Student: A tyrosine on one of the target's helices touches both the heavy and the light chain of this antibody Fv. What are we looking at?

Tutor: The target is a bacterial GIY-YIG domain-containing protein. The structures are computed, as is every verdict on whether binding rises, falls or holds, so nothing here is measured.

Student: Here is the target sequence: MAAWVYIVANRKFGAIYVGSTSNLVRRVWQHKNEFVPSFTQEHHCHLLVHFEEHQDIYRAMQRERNVKHWIRDWKDALIEKDNPEWDDLYHLITR

And the starting Fv, our first parent sequence: VH: EVQLEQSGAELMKPGASVKISCKATGYTLTEHAMEWIKQRPGHSLEWIGEIEPKHGLIYYNEKVKGKVTFTADASSNTAYMQLSSLTSEDSAVYYCARMDEGMGYWGQGTTLTVSS VL: DIELTQSPATLSVTPGDSVSLSCRASQSAGYALHWYQQKSHESPRLLIKYAIELESGIPSRFSGSGSGTDFTLSINSVETEDFGVYFCQQTQDLPLTFGGGTKLDIK

Predicted complex (target, then binder):
Amino acid sequence: MAAWVYIVANRKFGAIYVGSTSNLVRRVWQHKNEFVPSFTQEHHCHLLVHFEEHQDIYRAMQRERNVKHWIRDWKDALIEKDNPEWDDLYHLITR
Amino acid sequence: EVQLEQSGAELMKPGASVKISCKATGYTLTEHAMEWIKQRPGHSLEWIGEIEPKHGLIYYNEKVKGKVTFTADASSNTAYMQLSSLTSEDSAVYYCARMDEGMGYWGQGTTLTVSS
Amino acid sequence: DIELTQSPATLSVTPGDSVSLSCRASQSAGYALHWYQQKSHESPRLLIKYAIELESGIPSRFSGSGSGTDFTLSINSVETEDFGVYFCQQTQDLPLTFGGGTKLDIK
């Protein structure tokens, strides 16, 4: 069953949060509606600026651990590889 | 201070089952993933799998599928690994280790000897 | 699976020598490679995390370098307590894997 690693942000070059989930649409919806008390709620991280699919939740969690360790410049580069303007990508995962 | 204390050495007959414990002190077990590692004499370290107790996520290395079962007990702050249908190939030292950035905290190891 | 190949299998040195231990991955591990020391009858001890970062409490004579498929653990001026077996281990992909180890012996 597929899983995702994602990054949400409050603005271009702003606060970011790296997470993993088995349900990307629901998790990003939860971030947008601030239903989870956390760093993302405090900083209003509502923009889905990066997502990547993995074959299962276990591989997604391992990737999340590694990406969380990265210095900020590397996280920004990951976002900007395919999303240089930090556009909200939520429309790509909803139809 | 984080410490992982494992149960003592076991001498078992083929076909039996054994349960190895790993008691955590200095942190709450459910806040970190726990790894299990096998080391046979003259061999390298072999990753058995991981339990993430907060969400009940368990991953077994395919090489040990059907051999091992991981559990965790939040009330005793203890993780467990059960090995079933023991053979001489299961004779090894078994470690628990906490995953963070790498495995920074290891149990002292539990020696399992399986002989007829 | 990412296989890790360590060389040499055994390295005999005199205290005061400087040494380098090699770990090569069959496919890229990025920076998600860690180094452990195991002394006789002891549990492994984390030395280097994420290829280059010295773990807290580890002497500065240890250092790591490399990324991708080629990684090195260096020990500057080996001390008598450094003898033992050194393992590399990757967390880039599942299953997690360890190298075969390099035994550092006194000459």

Tutor: Numbering runs sequentially along each chain. We'll call binder residues heavy or light; any other residue is the target's.

Student: The first mutant is heavy L57->I/light L94->M. Heavy L57 rests against I57, Y58 and M61, while light L94 touches Y58 and R59, with a backbone hydrogen bond to R59.

Tutor: It is far less likely to bind, by the model. No reliable bound structure emerges. Both leucines flank Y58, so shape may matter there, but either substitution could be responsible.

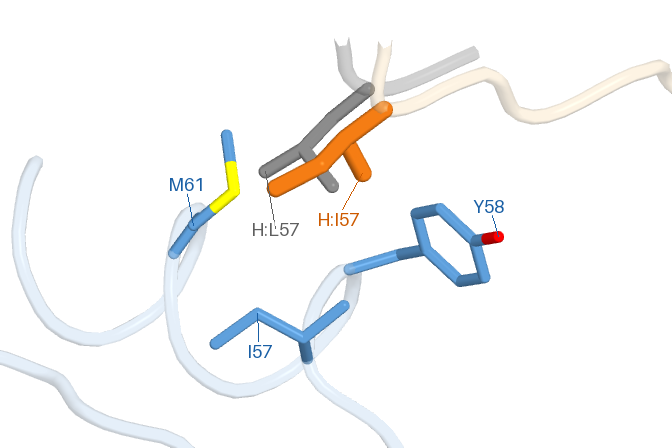
Heavy L57->I beside target I57, Y58 and M61, with the old side chain gray, the new one orange and target residues blue. The close-ups each come from a single predicted structure, whose polar contacts are dashed; the discussion ignores those that don't recur across predictions.

Student: What about heavy E101->Y/light T91->Y? The glutamate hydrogen-bonds to H69, and the threonine's backbone bonds to Q62 and N66.

Tutor: That pair is predicted to impair binding severely. The Fv cannot be placed with confidence; perhaps the added rings need too much room.

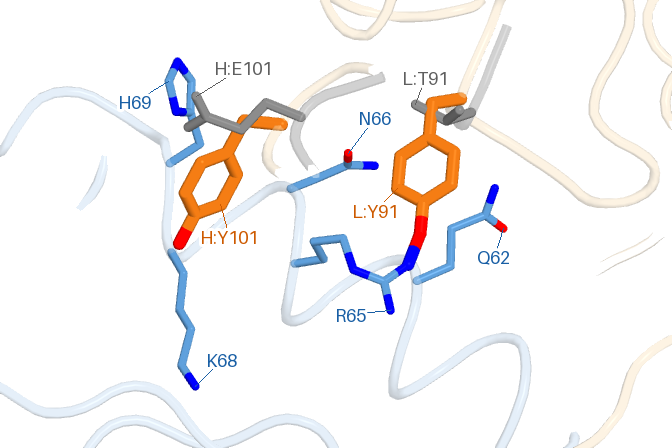
Light T91->Y and heavy E101->Y with target Q62, R65, N66, K68 and H69.

Student: And heavy E101->T/light T91->H, at those same contacts?

Tutor: This is expected to hurt, though less. Light H91 bonds to Q62 and N66 and leans on R65, while heavy T101 touches H69 without a hydrogen bond. That lost bond or the histidine's bulk may be the cost.

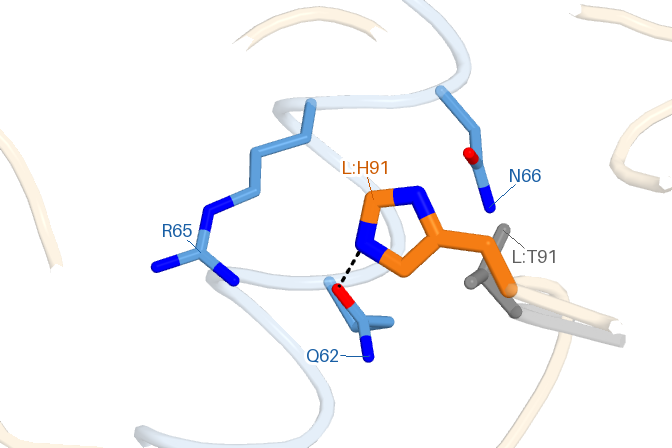
Light T91->H near target Q62, R65 and N66.

Student: Next is light Y31->P/E53->Q. The tyrosine lies against W74, and the glutamate hydrogen-bonds to H69.

Tutor: Predicted binding is about unchanged. The proline meets both W70 and W74, and light T91 gains a bond to N66, but light Q53 only grazes H69 and I71. Gains and losses may cancel, and the parent sequence stays.

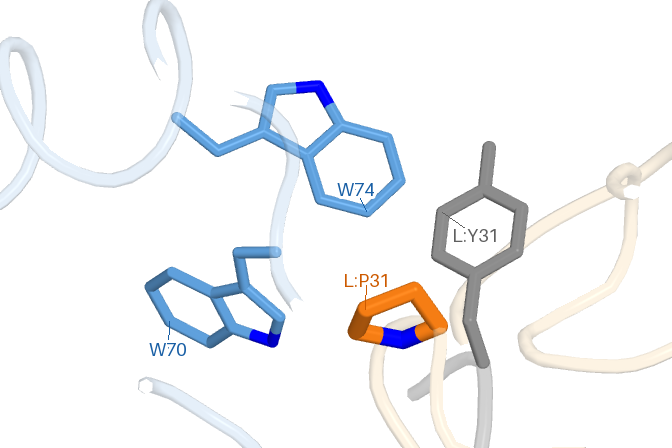
Light Y31->P beside target W70 and W74.

Student: How does heavy L57->H/light A32->Y fare? The leucine covers I57, Y58 and M61; the alanine just brushes N66.

Tutor: A large drop in affinity is expected, and no dependable complex appears. A polar ring may suit that greasy patch poorly, or tyrosine may crowd N66.

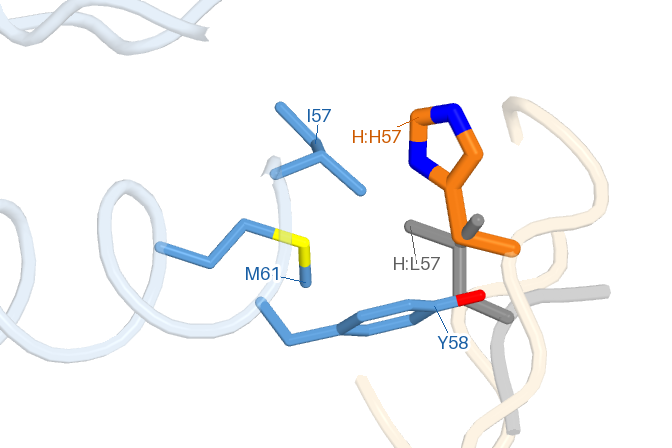
Heavy L57->H with target I57, Y58 and M61.

Student: Take heavy M99->Y/light L94->Y. The methionine lies along R65, and the leucine contacts Y58 and R59.

Tutor: The model finds it about as likely to bind as the parent sequence, which we keep. Heavy Y99 stays against R65 and bonds to Q62, and light Y94 bonds to R65. There seems to be room for rings here, but extra hydrogen bonds may only repay the cost of shedding water.

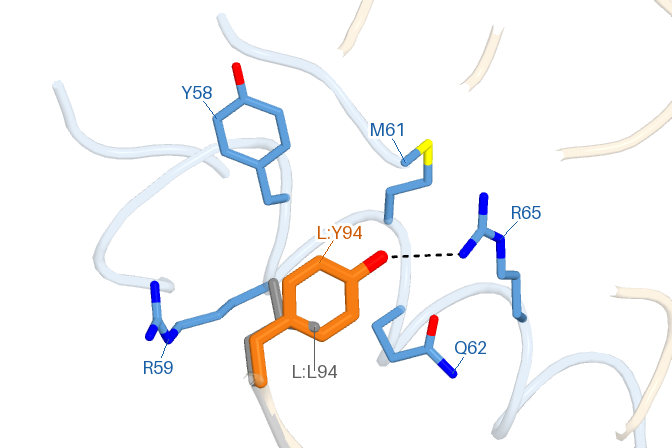
Light L94->Y among target Y58, R59, M61, Q62 and R65.

Student: Then heavy I58->Y/light L96->N? The isoleucine's backbone bonds to target Y58, and the leucine hardly reaches Q62.

Tutor: These are expected neither to help nor to hurt much, so neither is kept. The backbone bond survives, as it needs no particular side chain. Light N96 bonds to Q62, but light D93 loses its salt bridge to R59, possibly an even trade.

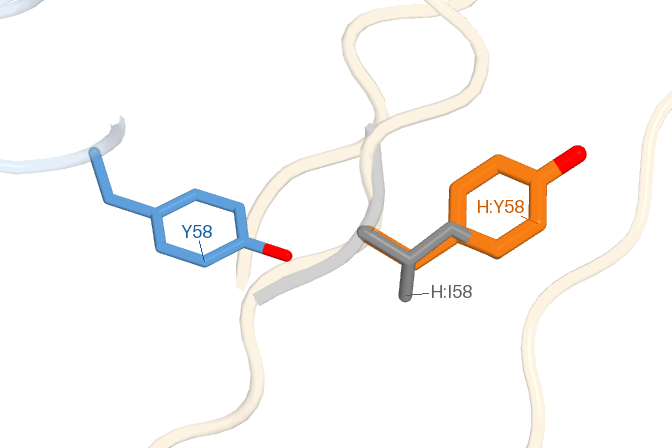
Heavy I58->Y next to target Y58.

Student: Consider light Y50->T/L94->M. The tyrosine bonds to N66 and lies against N66 and H69; the leucine meets Y58 and R59.

Tutor: Binding is predicted to be badly impaired, with no trustworthy docked arrangement. Threonine probably cannot span the tyrosine's contacts, though light M94 has now appeared in two such mutants and is also suspect.

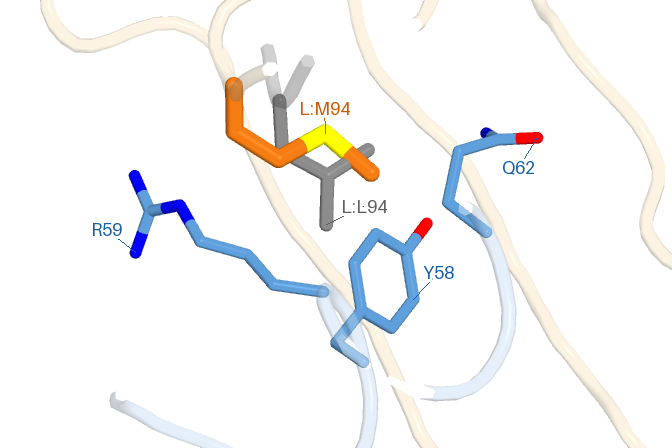
Light L94->M near target Y58, R59 and Q62.

Student: What of light G30->Q/E53->Q? The glycine has no steady contact, and the glutamate bonds to H69.

Tutor: This mutant is expected to enhance affinity and becomes the parent sequence. Light Q30 bonds to R63 and rests on W70, and light Q53 bonds to the backbone of H69. Nearby, light Y31 reaches W70, light I52 reaches W74, and light Y50 bonds to the backbone of R65. Long neutral amides plausibly extend the interface, though neither substitution appears alone.

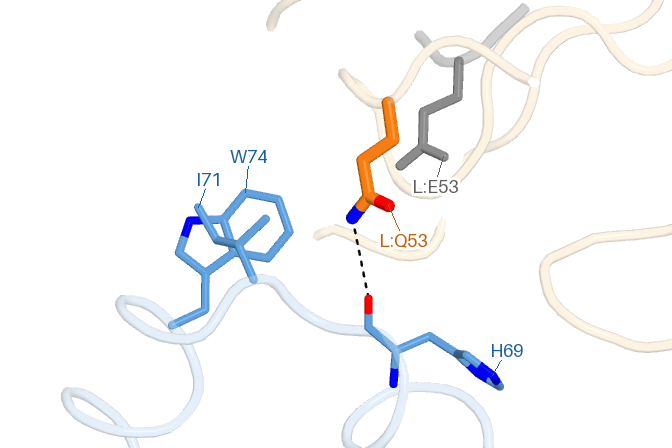
Light E53->Q with target H69, I71 and W74.

Student: On that parent sequence, how about light Y31->P/L94->P? The tyrosine now covers W70 and W74, and the leucine touches Y58 and R59.

Tutor: By the model, it is much less likely to bind. Both prolines keep those partners. Target Y58 gains heavy W47 and E50 but loses heavy L57 and I58, and heavy Y59 loses its bond to R59. The contacts don't clearly explain so large a fall.

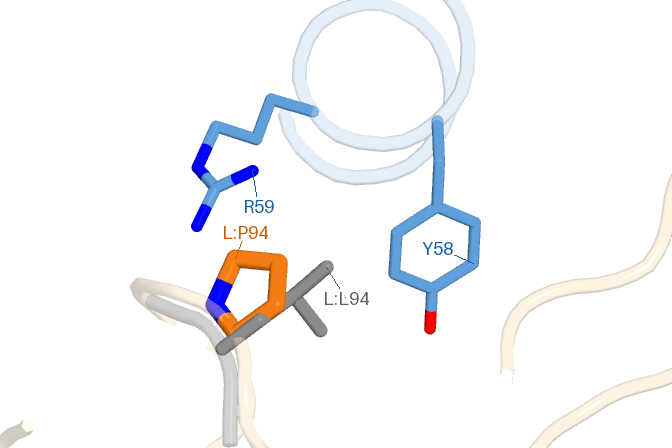
Light L94->P beside target Y58 and R59.

Student: And heavy A33->W/light T91->L? The alanine skims R65. The threonine has its backbone bonds to Q62 and N66, and now a side-chain bond to N66.

Tutor: They are expected to hurt greatly. The tryptophan meets M61 while heavy E52 loses it, and leucine keeps only the backbone bonds. Crowding or the missing hydroxyl could be to blame.

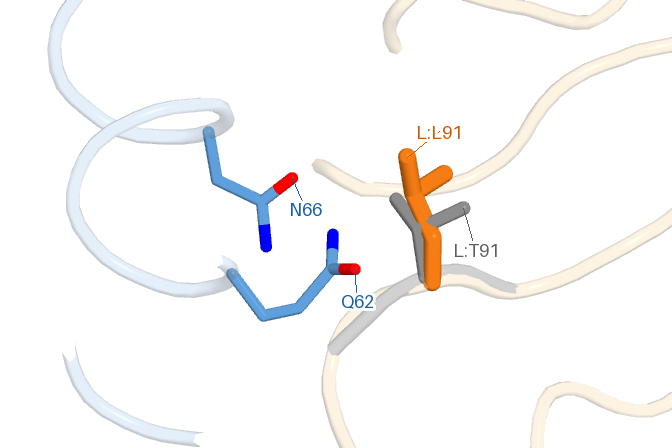
Light T91->L with target Q62 and N66.

Student: Now heavy D100->G/light T91->Y. The aspartate is only marginally near R65 and H69, and the threonine bonds to Q62 and N66.

Tutor: The pair is predicted to impair binding sharply. The tyrosine presses against Q62, R65 and N66 and bonds to R65, yet the side-chain bond to N66 goes, as do heavy Y59's bond to R59 and light Q53's to H69. The ring may shift the whole fit, or glycine may loosen its loop.

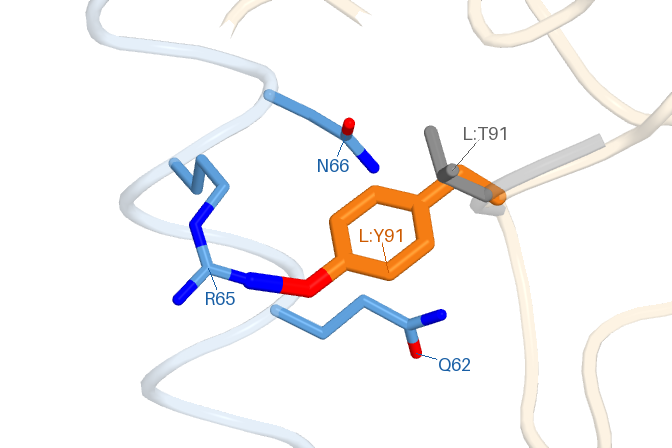
Light T91->Y among target Q62, R65 and N66.

Student: What happens with heavy M99->D/light Y31->R? The methionine sits against R65, and the tyrosine against W70 and W74.

Tutor: Affinity is expected to fall steeply, and the model finds no convincing placement. Aspartate with arginine, or arginine over tryptophan, can look attractive, but burying new charges may cost more than it returns.

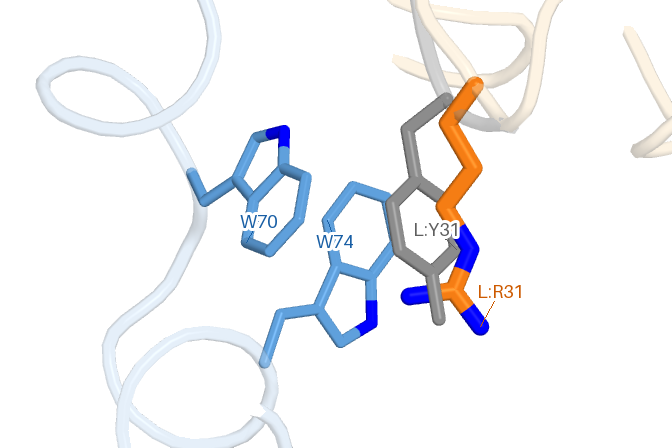
Light Y31->R beside target W70 and W74.

Student: Suppose we take heavy L57->F/light L94->I, replacing the leucine on I57, Y58 and M61 and the one on Y58 and R59.

Tutor: That mutant is less likely to bind, by the model. Both residues keep their partners, but heavy I58 loses its backbone bond to target Y58. Hydrophobic character alone seems insufficient here.

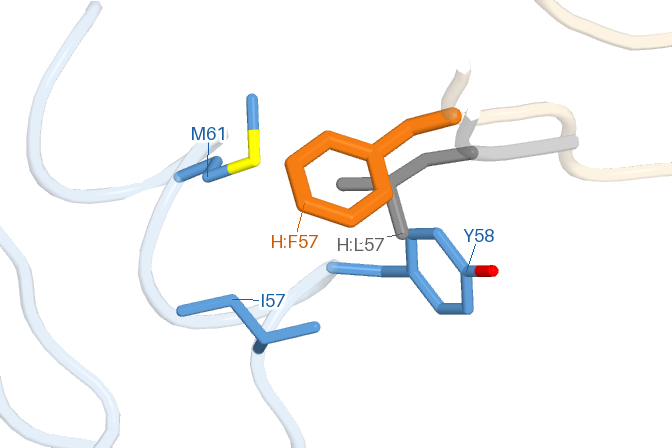
Heavy L57->F against target I57, Y58 and M61.

Student: And light Y31->M/T91->N? Those hold the two tryptophans, and Q62 and N66, respectively.

Tutor: Here a large loss of binding is predicted. Asparagine still bonds to Q62 and N66, but methionine keeps only W74. Heavy Y59's bond to R59 and light Q53's to H69 also vanish. Reduced tryptophan coverage may contribute, as may a changed fit at light 91.

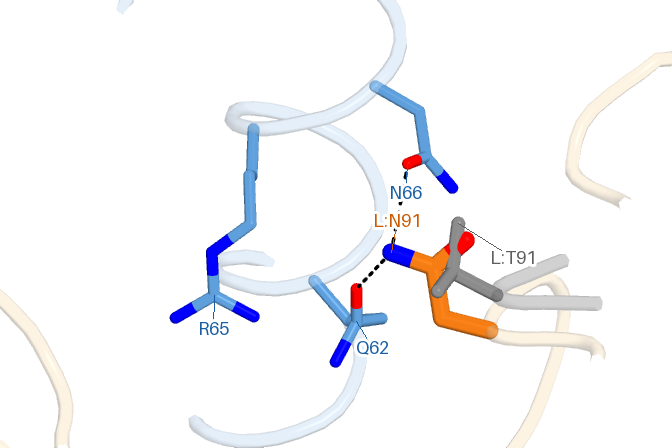
Light T91->N near target Q62, R65 and N66.

Student: What about light A32->D/L94->P? The alanine scarcely meets N66, and the leucine rests on Y58 and R59.

Tutor: This is predicted to improve binding, and both are carried forward. Light D32 lies against N66 and bonds to N66 and W70, whose side-chain NH groups suit a carboxylate. Light P94 keeps its partners, and target Y58 again trades heavy L57 and I58 for heavy W47 and E50. This proline also appeared in a much poorer mutant, so context apparently matters: here light Y31 remains, the aspartate is added, and heavy Y59 keeps its bond to R59.

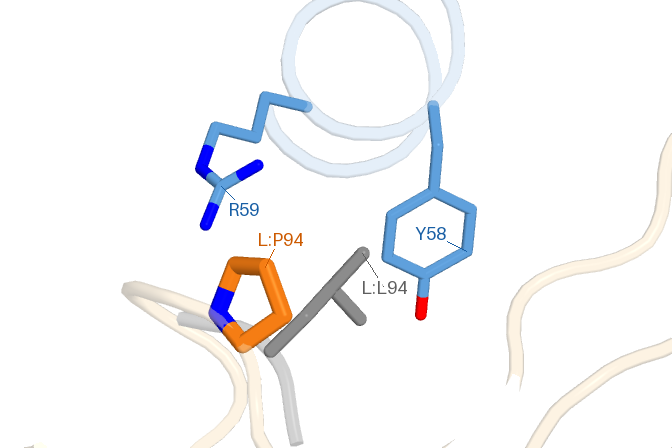
Light L94->P with target Y58 and R59.

Student: Which design is best overall?

Tutor: That one, with light G30->Q/A32->D/E53->Q/L94->P. By the model it is far more likely to bind than the start, and its interface is confidently predicted. Its sequence is: VH: EVQLEQSGAELMKPGASVKISCKATGYTLTEHAMEWIKQRPGHSLEWIGEIEPKHGLIYYNEKVKGKVTFTADASSNTAYMQLSSLTSEDSAVYYCARMDEGMGYWGQGTTLTVSS VL: DIELTQSPATLSVTPGDSVSLSCRASQSAQYDLHWYQQKSHESPRLLIKYAIQLESGIPSRFSGSGSGTDFTLSINSVETEDFGVYFCQQTQDPPLTFGGGTKLDIK

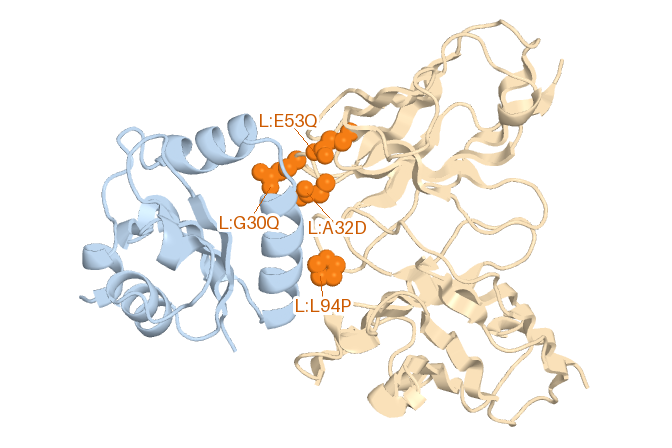
The whole final complex, with the target pale blue, the binder pale orange and side chains that differ from the start as orange spheres.

Student: So what does this target want from a binder?

Tutor: The predictions favor a close fit around target Y58, from heavy W47, E50 and Y59 and light P94, with heavy L57 covering I57 and M61. They favor acids opposite the arginines, heavy E50 at R65 and light D93 at R59, and an uncharged residue such as heavy M99 alongside R65. Around N66, H69 and the tryptophans, they favor aromatic light Y31 and Y50, hydrogen-bonding light Q30, D32 and Q53, and small, polar light T91.

They disfavor replacing heavy L57 or light T91, shortening light Y50, methionine at light 94, and new charges at heavy 99 and light 31. Since substitutions always come in pairs, each warning is an inference, and added contacts alone do not ensure better predicted binding.